Mutating a minibinder against a Neorhizobium galegae host attachment family protein

The target is a host attachment family protein from Neorhizobium galegae, or possibly one domain of it: MQVPQNTVIAVADGKKLSLFQTEGDAVNVKLKAMPSAETYSSEIFSGGHHSSGSVNPHDSQQNEDAFSSGVADILNKLVRDGKIKSLVVVAALGTLGDMRKSYHKSLSDILVGELDKDLTGHSLQDIEKALAAA

The starting design is a 91-residue minibinder: SSMEVYIFMFFLYFNAKQLARRYPGNPRARELERLARAARDAVDAGRDPRALAPELRRALEEVIGDPRLEFLAGMKQELLKNFDEAMRAAQ

Here is the predicted structure of the unmutated complex.
Amino acid sequence: MQVPQNTVIAVADGKKLSLFQTEGDAVNVKLKAMPSAETYSSEIFSGGHHSSGSVNPHDSQQNEDAFSSGVADILNKLVRDGKIKSLVVVAALGTLGDMRKSYHKSLSDILVGELDKDLTGHSLQDIEKALAAA
Amino acid sequence: SSMEVYIFMFFLYFNAKQLARRYPGNPRARELERLARAARDAVDAGRDPRALAPELRRALEEVIGDPRLEFLAGMKQELLKNFDEAMRAAQ
Repeated sequence: MQVPQNTVIAVADGKKLSLFQTEGDAVNVKLKAMPSAETYSSEIFSGGHHSSGSVNPHDSQQNEDAFSSGVADILNKLVRDGKIKSLVVVAALGTLGDMRKSYHKSLSDILVGELDKDLTGHSLQDIEKALAAA
Repeated sequence: SSMEVYIFMFFLYFNAKQLARRYPGNPRARELERLARAARDAVDAGRDPRALAPELRRALEEVIGDPRLEFLAGMKQELLKNFDEAMRAAQ
């Protein structure tokens, strides 16, 4: 896909968010990580999920749904404040669907594209290739 | 940058809320959630959350040092380092 300059790329799953910003031009998309994005996890106190065996799948899905809604709320706020002017979201289809439920019109108006791939934890080069191939 | 502090405060609040939900009788987890919510609300309102940073750090330290949450003891230096780095980046 063609990605405008100064586009934010949000790569998410139900537990993590990474943000990148485009450099270069629309033909030779290069990404840089936004400094704090790779530390963003819903599981910084995850030691509570140790071998107790008490976590059930329903609770895990509710946490992932809440995280997806929270990411959309972050993005809505950043768009409203003018900090994001062009956006691409990269996530598995279910995560994209959950996030769309929370998008404000202002975010939808500047959403350049969506990529149905779970690329969390992938390298910048992998993400660049996936965007170029889309 | 203000974007970095906003995102960090949101994630701190999300995680503190999950901890307090997991351990509902723990007053230290509850206090961390309360302060993290206040910091998130301040950023959402366009206010500087760094005024809450000393209280937040102290609340985080008390959660990490809680003997009922001993699994956090091995994470102490990483959690505090990440907090301090986020507060420095917000300047």

Nothing here rests on binding measurements, and every structure and outcome is a prediction.

What happens when the binder takes Glu70→Arg/Lys81→Arg? Computed binding is essentially unchanged, so the starting sequence remains the working design. Position 70 sits in a loop and position 81 in the fourth helix, and neither holds a lasting contact with the target before or after.

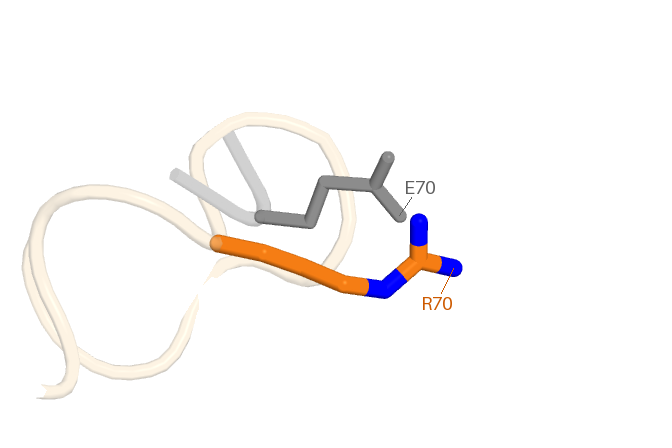
Glu70→Arg has no target residue near enough to draw; in the close-ups, old side chains are gray, new ones orange and target residues blue. Only one of the repeated predictions is pictured each time, with dashes for its possible hydrogen bonds; the text goes by what most predictions agree on, which may be fewer bonds.

How does Phe11→Trp/Ala16→Gly fare in the first helix? It underperforms in silico. Phe11 nestles among the target's Leu17, Tyr40 and Phe67. Tryptophan keeps Tyr40 but trades the others for Ser41 and Ile44, suggesting that it is too bulky for that hydrophobic spot. Position 16 only grazes the target either way, though glycine may weaken the helix.

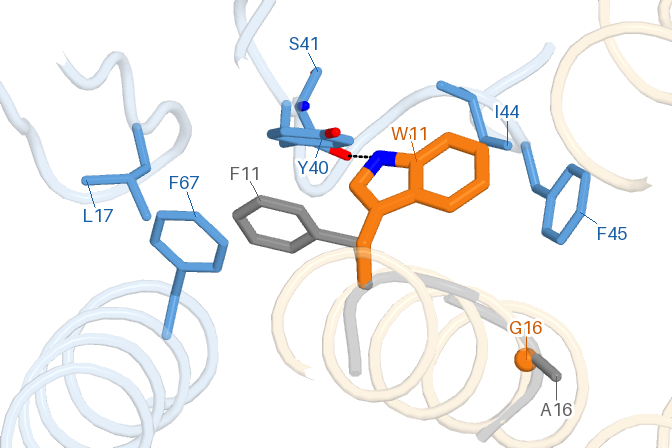
Phe11→Trp/Ala16→Gly, with target Leu17, Tyr40, Ile44 and Phe67.

What about Phe14→Lys/Leu72→Ala? Computed binding goes down. In the first helix, Phe14 lies against the target's Ser42, Ala66 and Phe67, whereas lysine finds no stable partner. In the loop, alanine gives up Leu72's hold on target Phe45, and the binder settles into an altered position. Either loss of hydrophobic contact could be responsible.

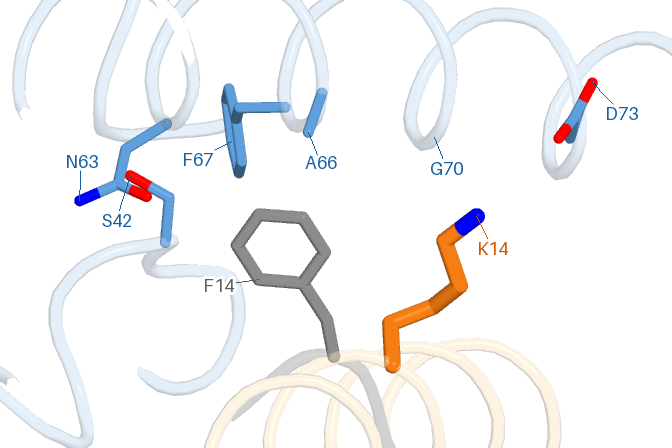
Phe14→Lys, with target Ser42, Ala66 and Phe67.

Does Met75→Ala make a difference? The calculation is indifferent, and methionine stays. This fourth-helix position only brushes the target's Ile44 with either side chain, so there seems to be little to lose.

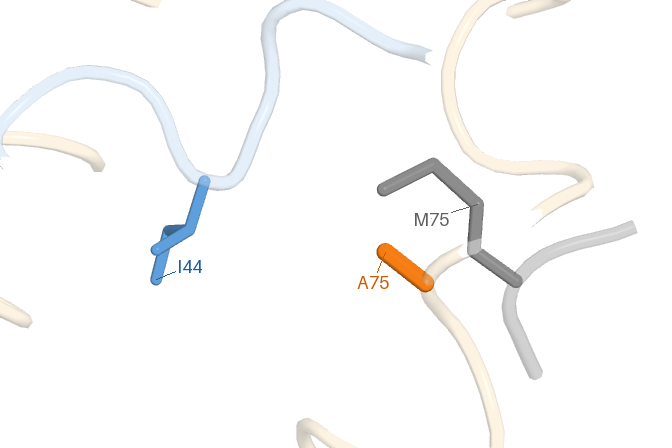
Met75→Ala, with target Ile44.

What does Tyr6→Ile do in the first helix? It outperforms the working design in silico by a wide margin and takes its place. Tyrosine rests on the target's Ile74 and Lys77, while isoleucine rests on Lys77 and Leu78. The binder's Phe10 now reaches Lys77 too. A compact, branched side chain probably fits this stretch of target helix better than a ring, enough to outweigh lost hydrogen bonds to the target's Lys83 and His49.

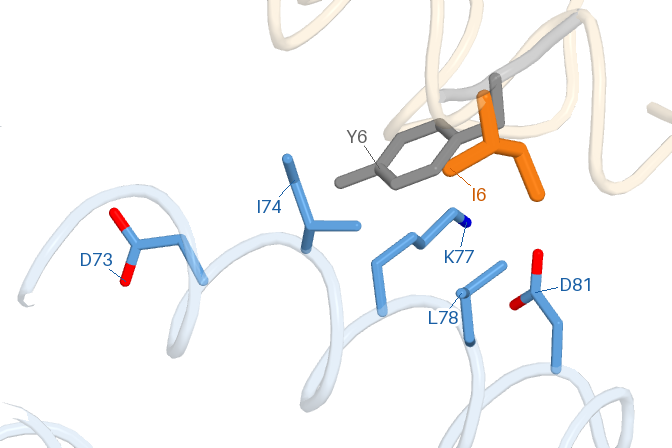
Tyr6→Ile, with target Ile74, Lys77 and Leu78.

How does the calculation treat Ser1→Glu/Gly46→Asp? Predicted binding holds level, and the pair is set aside. At the binder's tip, Glu1 makes a backbone hydrogen bond with target Lys83. In a loop, Asp46 forms a salt bridge with target Lys77 but also approaches target Asp81, so attraction and repulsion may cancel.

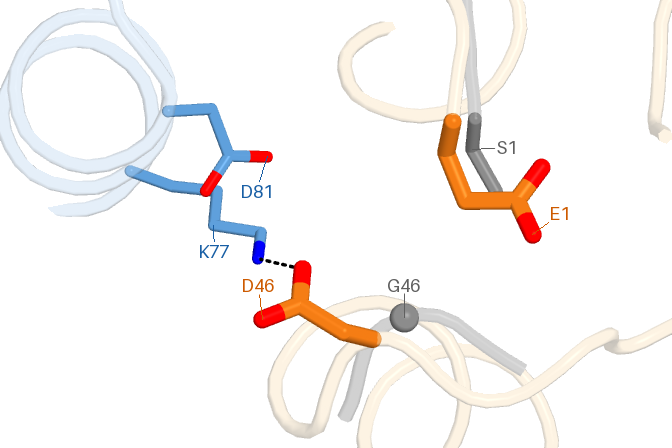
Ser1→Glu/Gly46→Asp, with target Lys77 and Asp81.

And Lys81→Arg alone? It performs about as well in silico as the working design, which keeps its lysine. The charge is conserved, and neither side chain engages the target consistently.

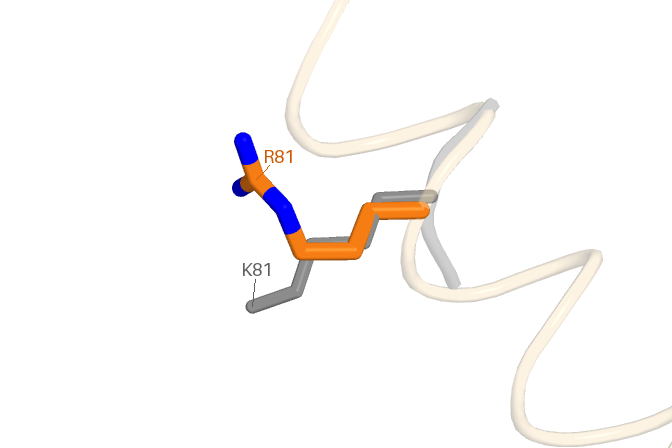
Lys81→Arg, with no target residue near enough to draw.

What comes of Ile6→Arg/Phe11→Leu? The calculation disfavors it. Arg6 gains a salt bridge with the target's Asp81, but leaves Leu78 and brings its positive charge near Arg80. Leu11 keeps the target's Tyr40 and Phe67 while losing Leu17 and Ile74. Both positions shed hydrophobic contact, so this candidate alone cannot assign the blame.

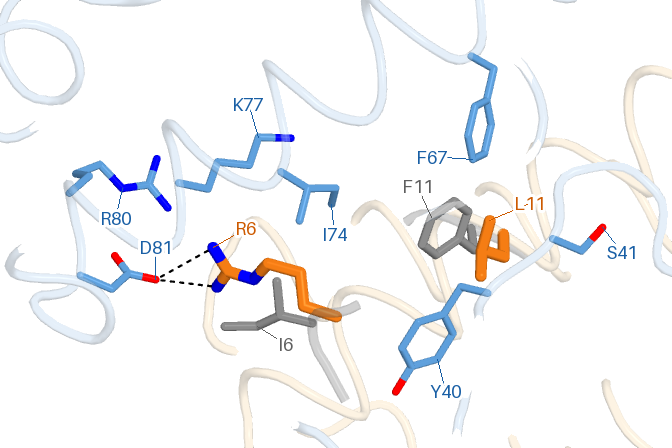
Ile6→Arg/Phe11→Leu, with target Tyr40, Phe67, Lys77, Arg80 and Asp81.

Does Met75→Ala behave differently with Ile6 in place? Computed binding again stays about the same, and the mutation is left behind. Methionine now leans on the target's Ile44 and Gly47, and alanine loses both, so these contacts appear dispensable.

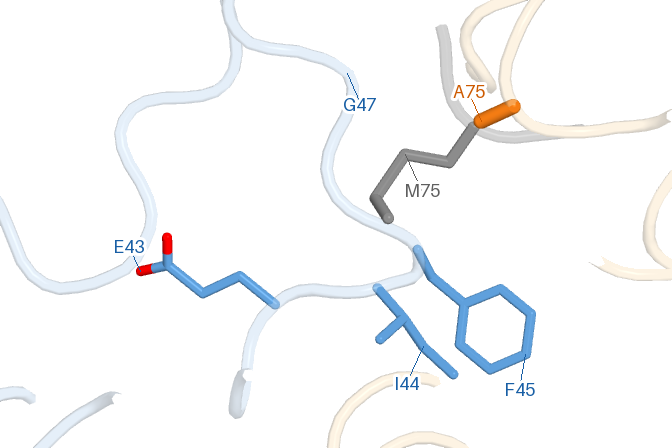
Met75→Ala, with target Ile44 and Gly47.

Where does Phe10→Gln/Leu72→Asp lead? Computed binding falls. In the first helix, Phe10 spans the target's Asp73, Ile74 and Lys77, of which glutamine keeps only Ile74. Asp72 exchanges leucine's contact with target Phe45 for a backbone hydrogen bond to Ser46. Both mutations put polar groups where hydrophobic ones lay, a plausible reason for the drop.

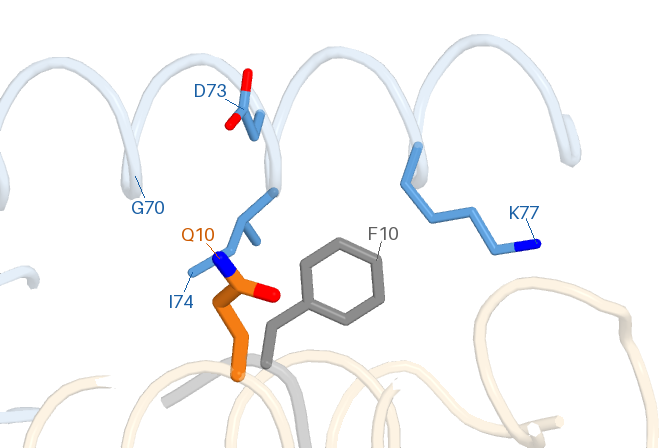
Phe10→Gln, with target Asp73, Ile74 and Lys77.

How about Phe11→Leu/Glu70→Arg? The calculation favors this candidate, and both mutations enter the working design. Leu11 lets go of the target's Leu17 but holds Tyr40, Phe67 and Ile74, and the binder's Leu79 picks up target Ile44. Arg70 has no regular partner, just as glutamate had none. Leucine may simply fit more easily, though neither mutation is tested alone. Its showing here also points to Arg6 as the likelier problem in the earlier pairing.

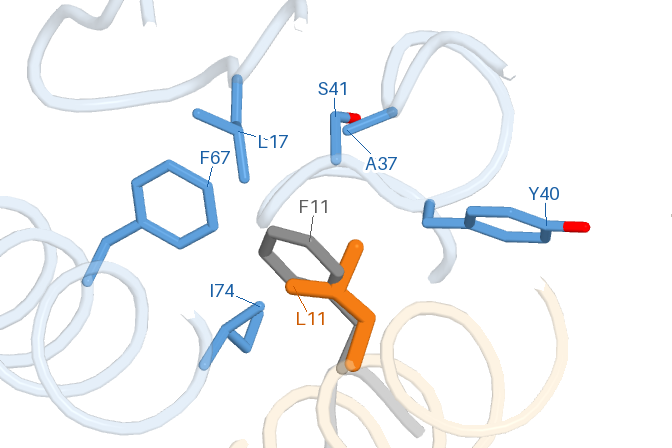
Phe11→Leu, with target Leu17, Tyr40, Phe67 and Ile74.

What is the effect of Ile6→Phe/Leu79→Met? Computed binding goes down sharply. Phe6 touches the target's Lys77 and Leu78 just as isoleucine does, and Met79, in the fourth helix, keeps target Ile44 and adds Phe45. These contacts do not explain the loss. A poorly fitting ring at position 6 would agree with the tyrosine result, but methionine cannot be cleared.

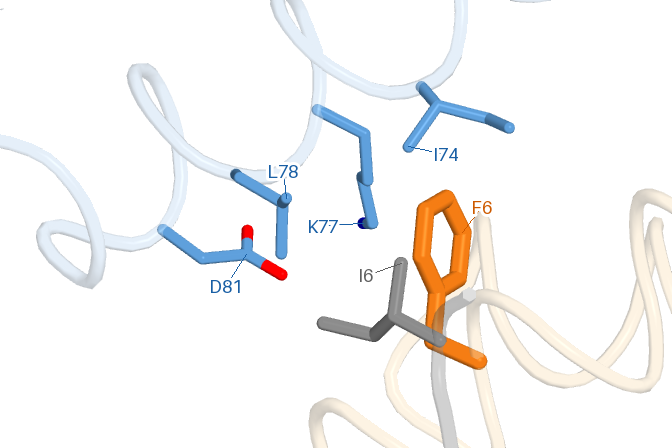
Ile6→Phe, with target Lys77 and Leu78.

How does Phe10→Asp/Arg22→Thr compare? It underperforms in silico. The binder docks differently, with Asp10 forming salt bridges to the target's Lys77 and Lys83, touching Leu78 and sitting near the like-charged Asp81. Position 22, further along the same helix, only skims the target before and after. Losing the ring that covered target Ile74 seems the likelier cause.

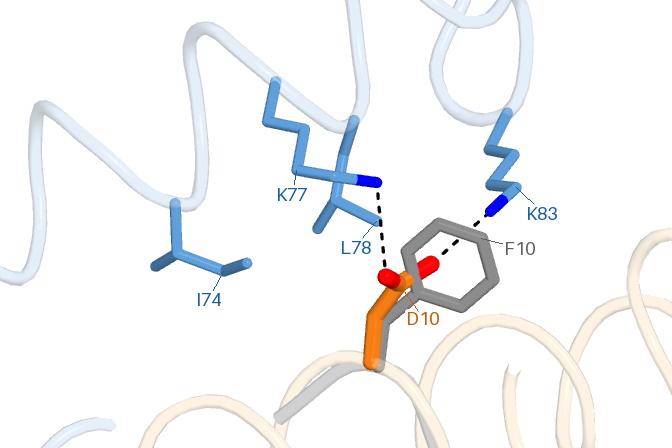
Phe10→Asp, with the old binder laid onto the new pose and target Ile74, Lys77, Leu78 and Lys83 drawn.

What about Arg22→Thr/Asn82→Ser? Computed binding hardly moves, and neither is kept. Thr22 loses a faint contact with target Phe45, and Ser82, in the fourth helix, loses asparagine's contact with target Thr39. Tolerance of threonine here strengthens the case against Asp10.

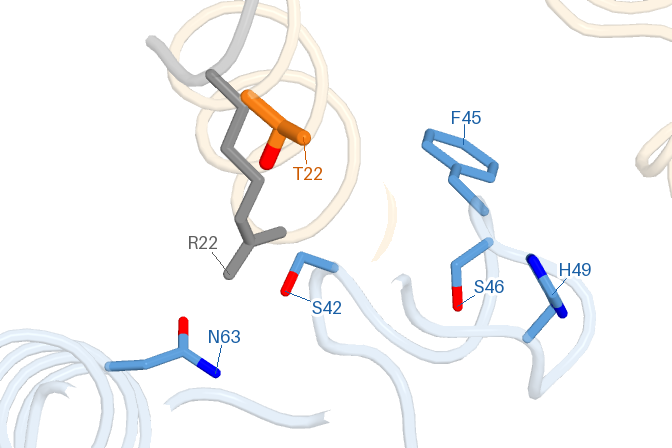
Arg22→Thr, with target Phe45 and His49.

What does the calculation make of Phe10→Tyr/Val43→Ala? The pair is disfavored. Tyr10 covers the same target residues as phenylalanine. In the second helix, Ala43 gains a backbone hydrogen bond to target Lys77, while the binder's Asp44 loses its own. The contacts offer no clear explanation, and either the added hydroxyl or the smaller side chain at 43 might be costly.

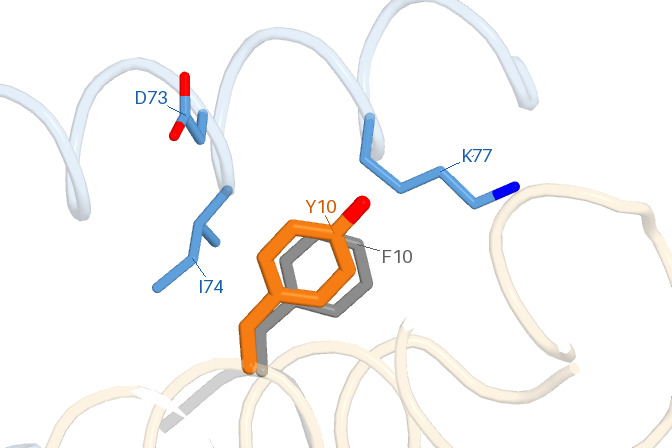
Phe10→Tyr, with target Asp73, Ile74 and Lys77.

What follows from Phe8→Arg/Ala73→Pro? Computed binding goes up, and the working design adopts both. In the first helix, Arg8 preserves phenylalanine's contact with target Tyr40 and adds a salt bridge to Glu38, a job suited to its long stem and charged tip. Position 73 stays clear of the target, but the binder's neighboring Leu72 gains contact with target Glu43 and a backbone hydrogen bond to Ile44. Proline may steady that loop, although the two effects cannot be separated.

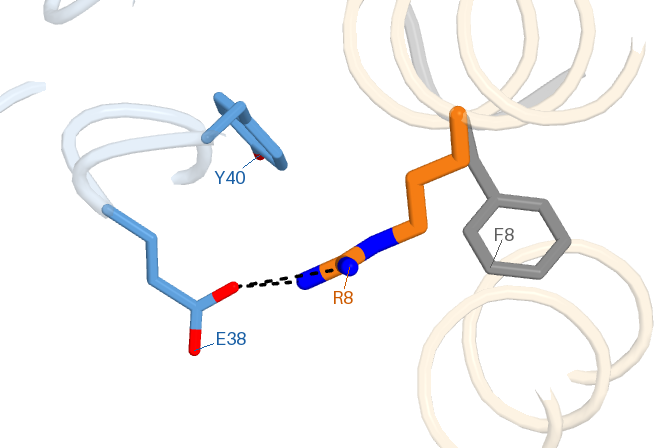
Phe8→Arg, with target Glu38 and Tyr40.

Does Met75→Arg change anything? The result is a tie in silico, so methionine remains. Arginine lies along the target's Glu43 and Ile44 as methionine does, and adds a hydrogen bond to the Glu43 backbone. As with alanine, this side chain seems to matter little.

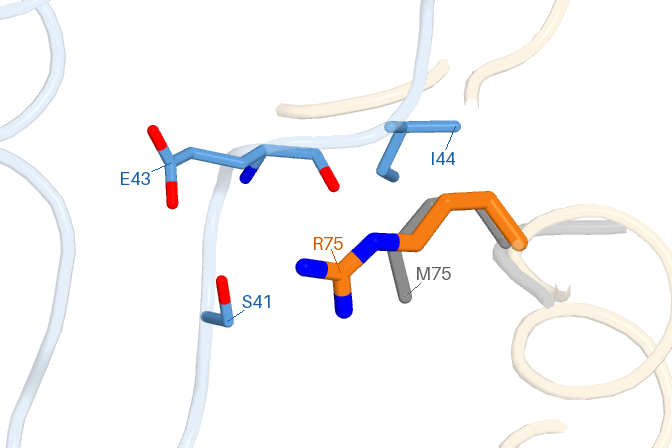
Met75→Arg, with target Glu43 and Ile44.

How does Phe14→Gln/Asp44→Phe turn out? The calculation strongly disfavors it. Gln14 retains the target's Ala66 and Phe67 but loses Ser42 and offers less hydrophobic surface. Phe44 spreads over target Asp73, Ile74 and Lys77 while forfeiting aspartate's salt bridge to Arg80. The binder's Ile6 also slips off target Leu78. Either mutation could drive the decline.

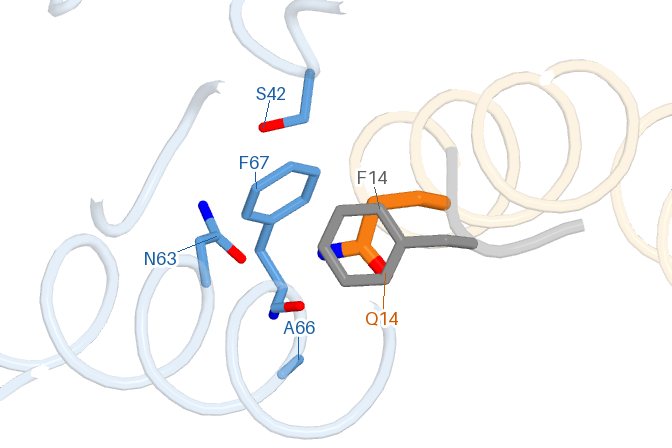
Phe14→Gln, with target Ser42, Ala66 and Phe67.

The best design overall carries Tyr6→Ile/Phe8→Arg/Phe11→Leu/Glu70→Arg/Ala73→Pro. It far outperforms the starting design in silico, and its interface is predicted with confidence.

Its sequence is: SSMEVIIRMFLLYFNAKQLARRYPGNPRARELERLARAARDAVDAGRDPRALAPELRRALEEVIGDPRLRFLPGMKQELLKNFDEAMRAAQ

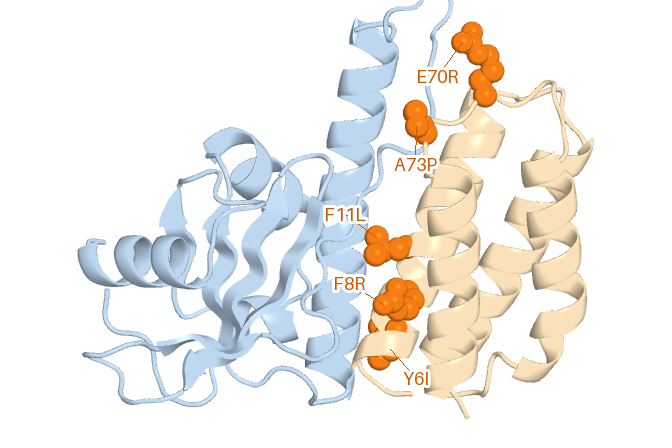
The final complex, with the target in pale blue, the binder in pale orange and side chains that differ from the start as orange spheres.

So what does this target want? The predictions favor a largely hydrophobic face on the binder's first helix. The clearest preference is for compact isoleucine at position 6, against the target's Lys77 and Leu78. The favored face also has leucine at 11 beside target Tyr40, phenylalanine at 10 over target Ile74, and phenylalanine at 14 against target Ala66 and Phe67. The binder's Met3 and Ile7 remain untested but also meet target Leu78.

Around that face, the predictions favor a design with Arg8 reaching target Glu38, Asp44 paired with target Arg80, and Leu72, followed by Pro73, lying along the target loop from Glu43 to Ser46. Binder positions 22, 75, 81 and 82 look tolerant.

The calculation disfavors candidates with a ring or arginine at 6, tryptophan at 11, more polar side chains at 10 or 14, or alanine or aspartate at 72, though most of that evidence comes from paired mutations. A new salt bridge alone does not guarantee better predicted binding, especially when it sits near a like charge or replaces hydrophobic contact.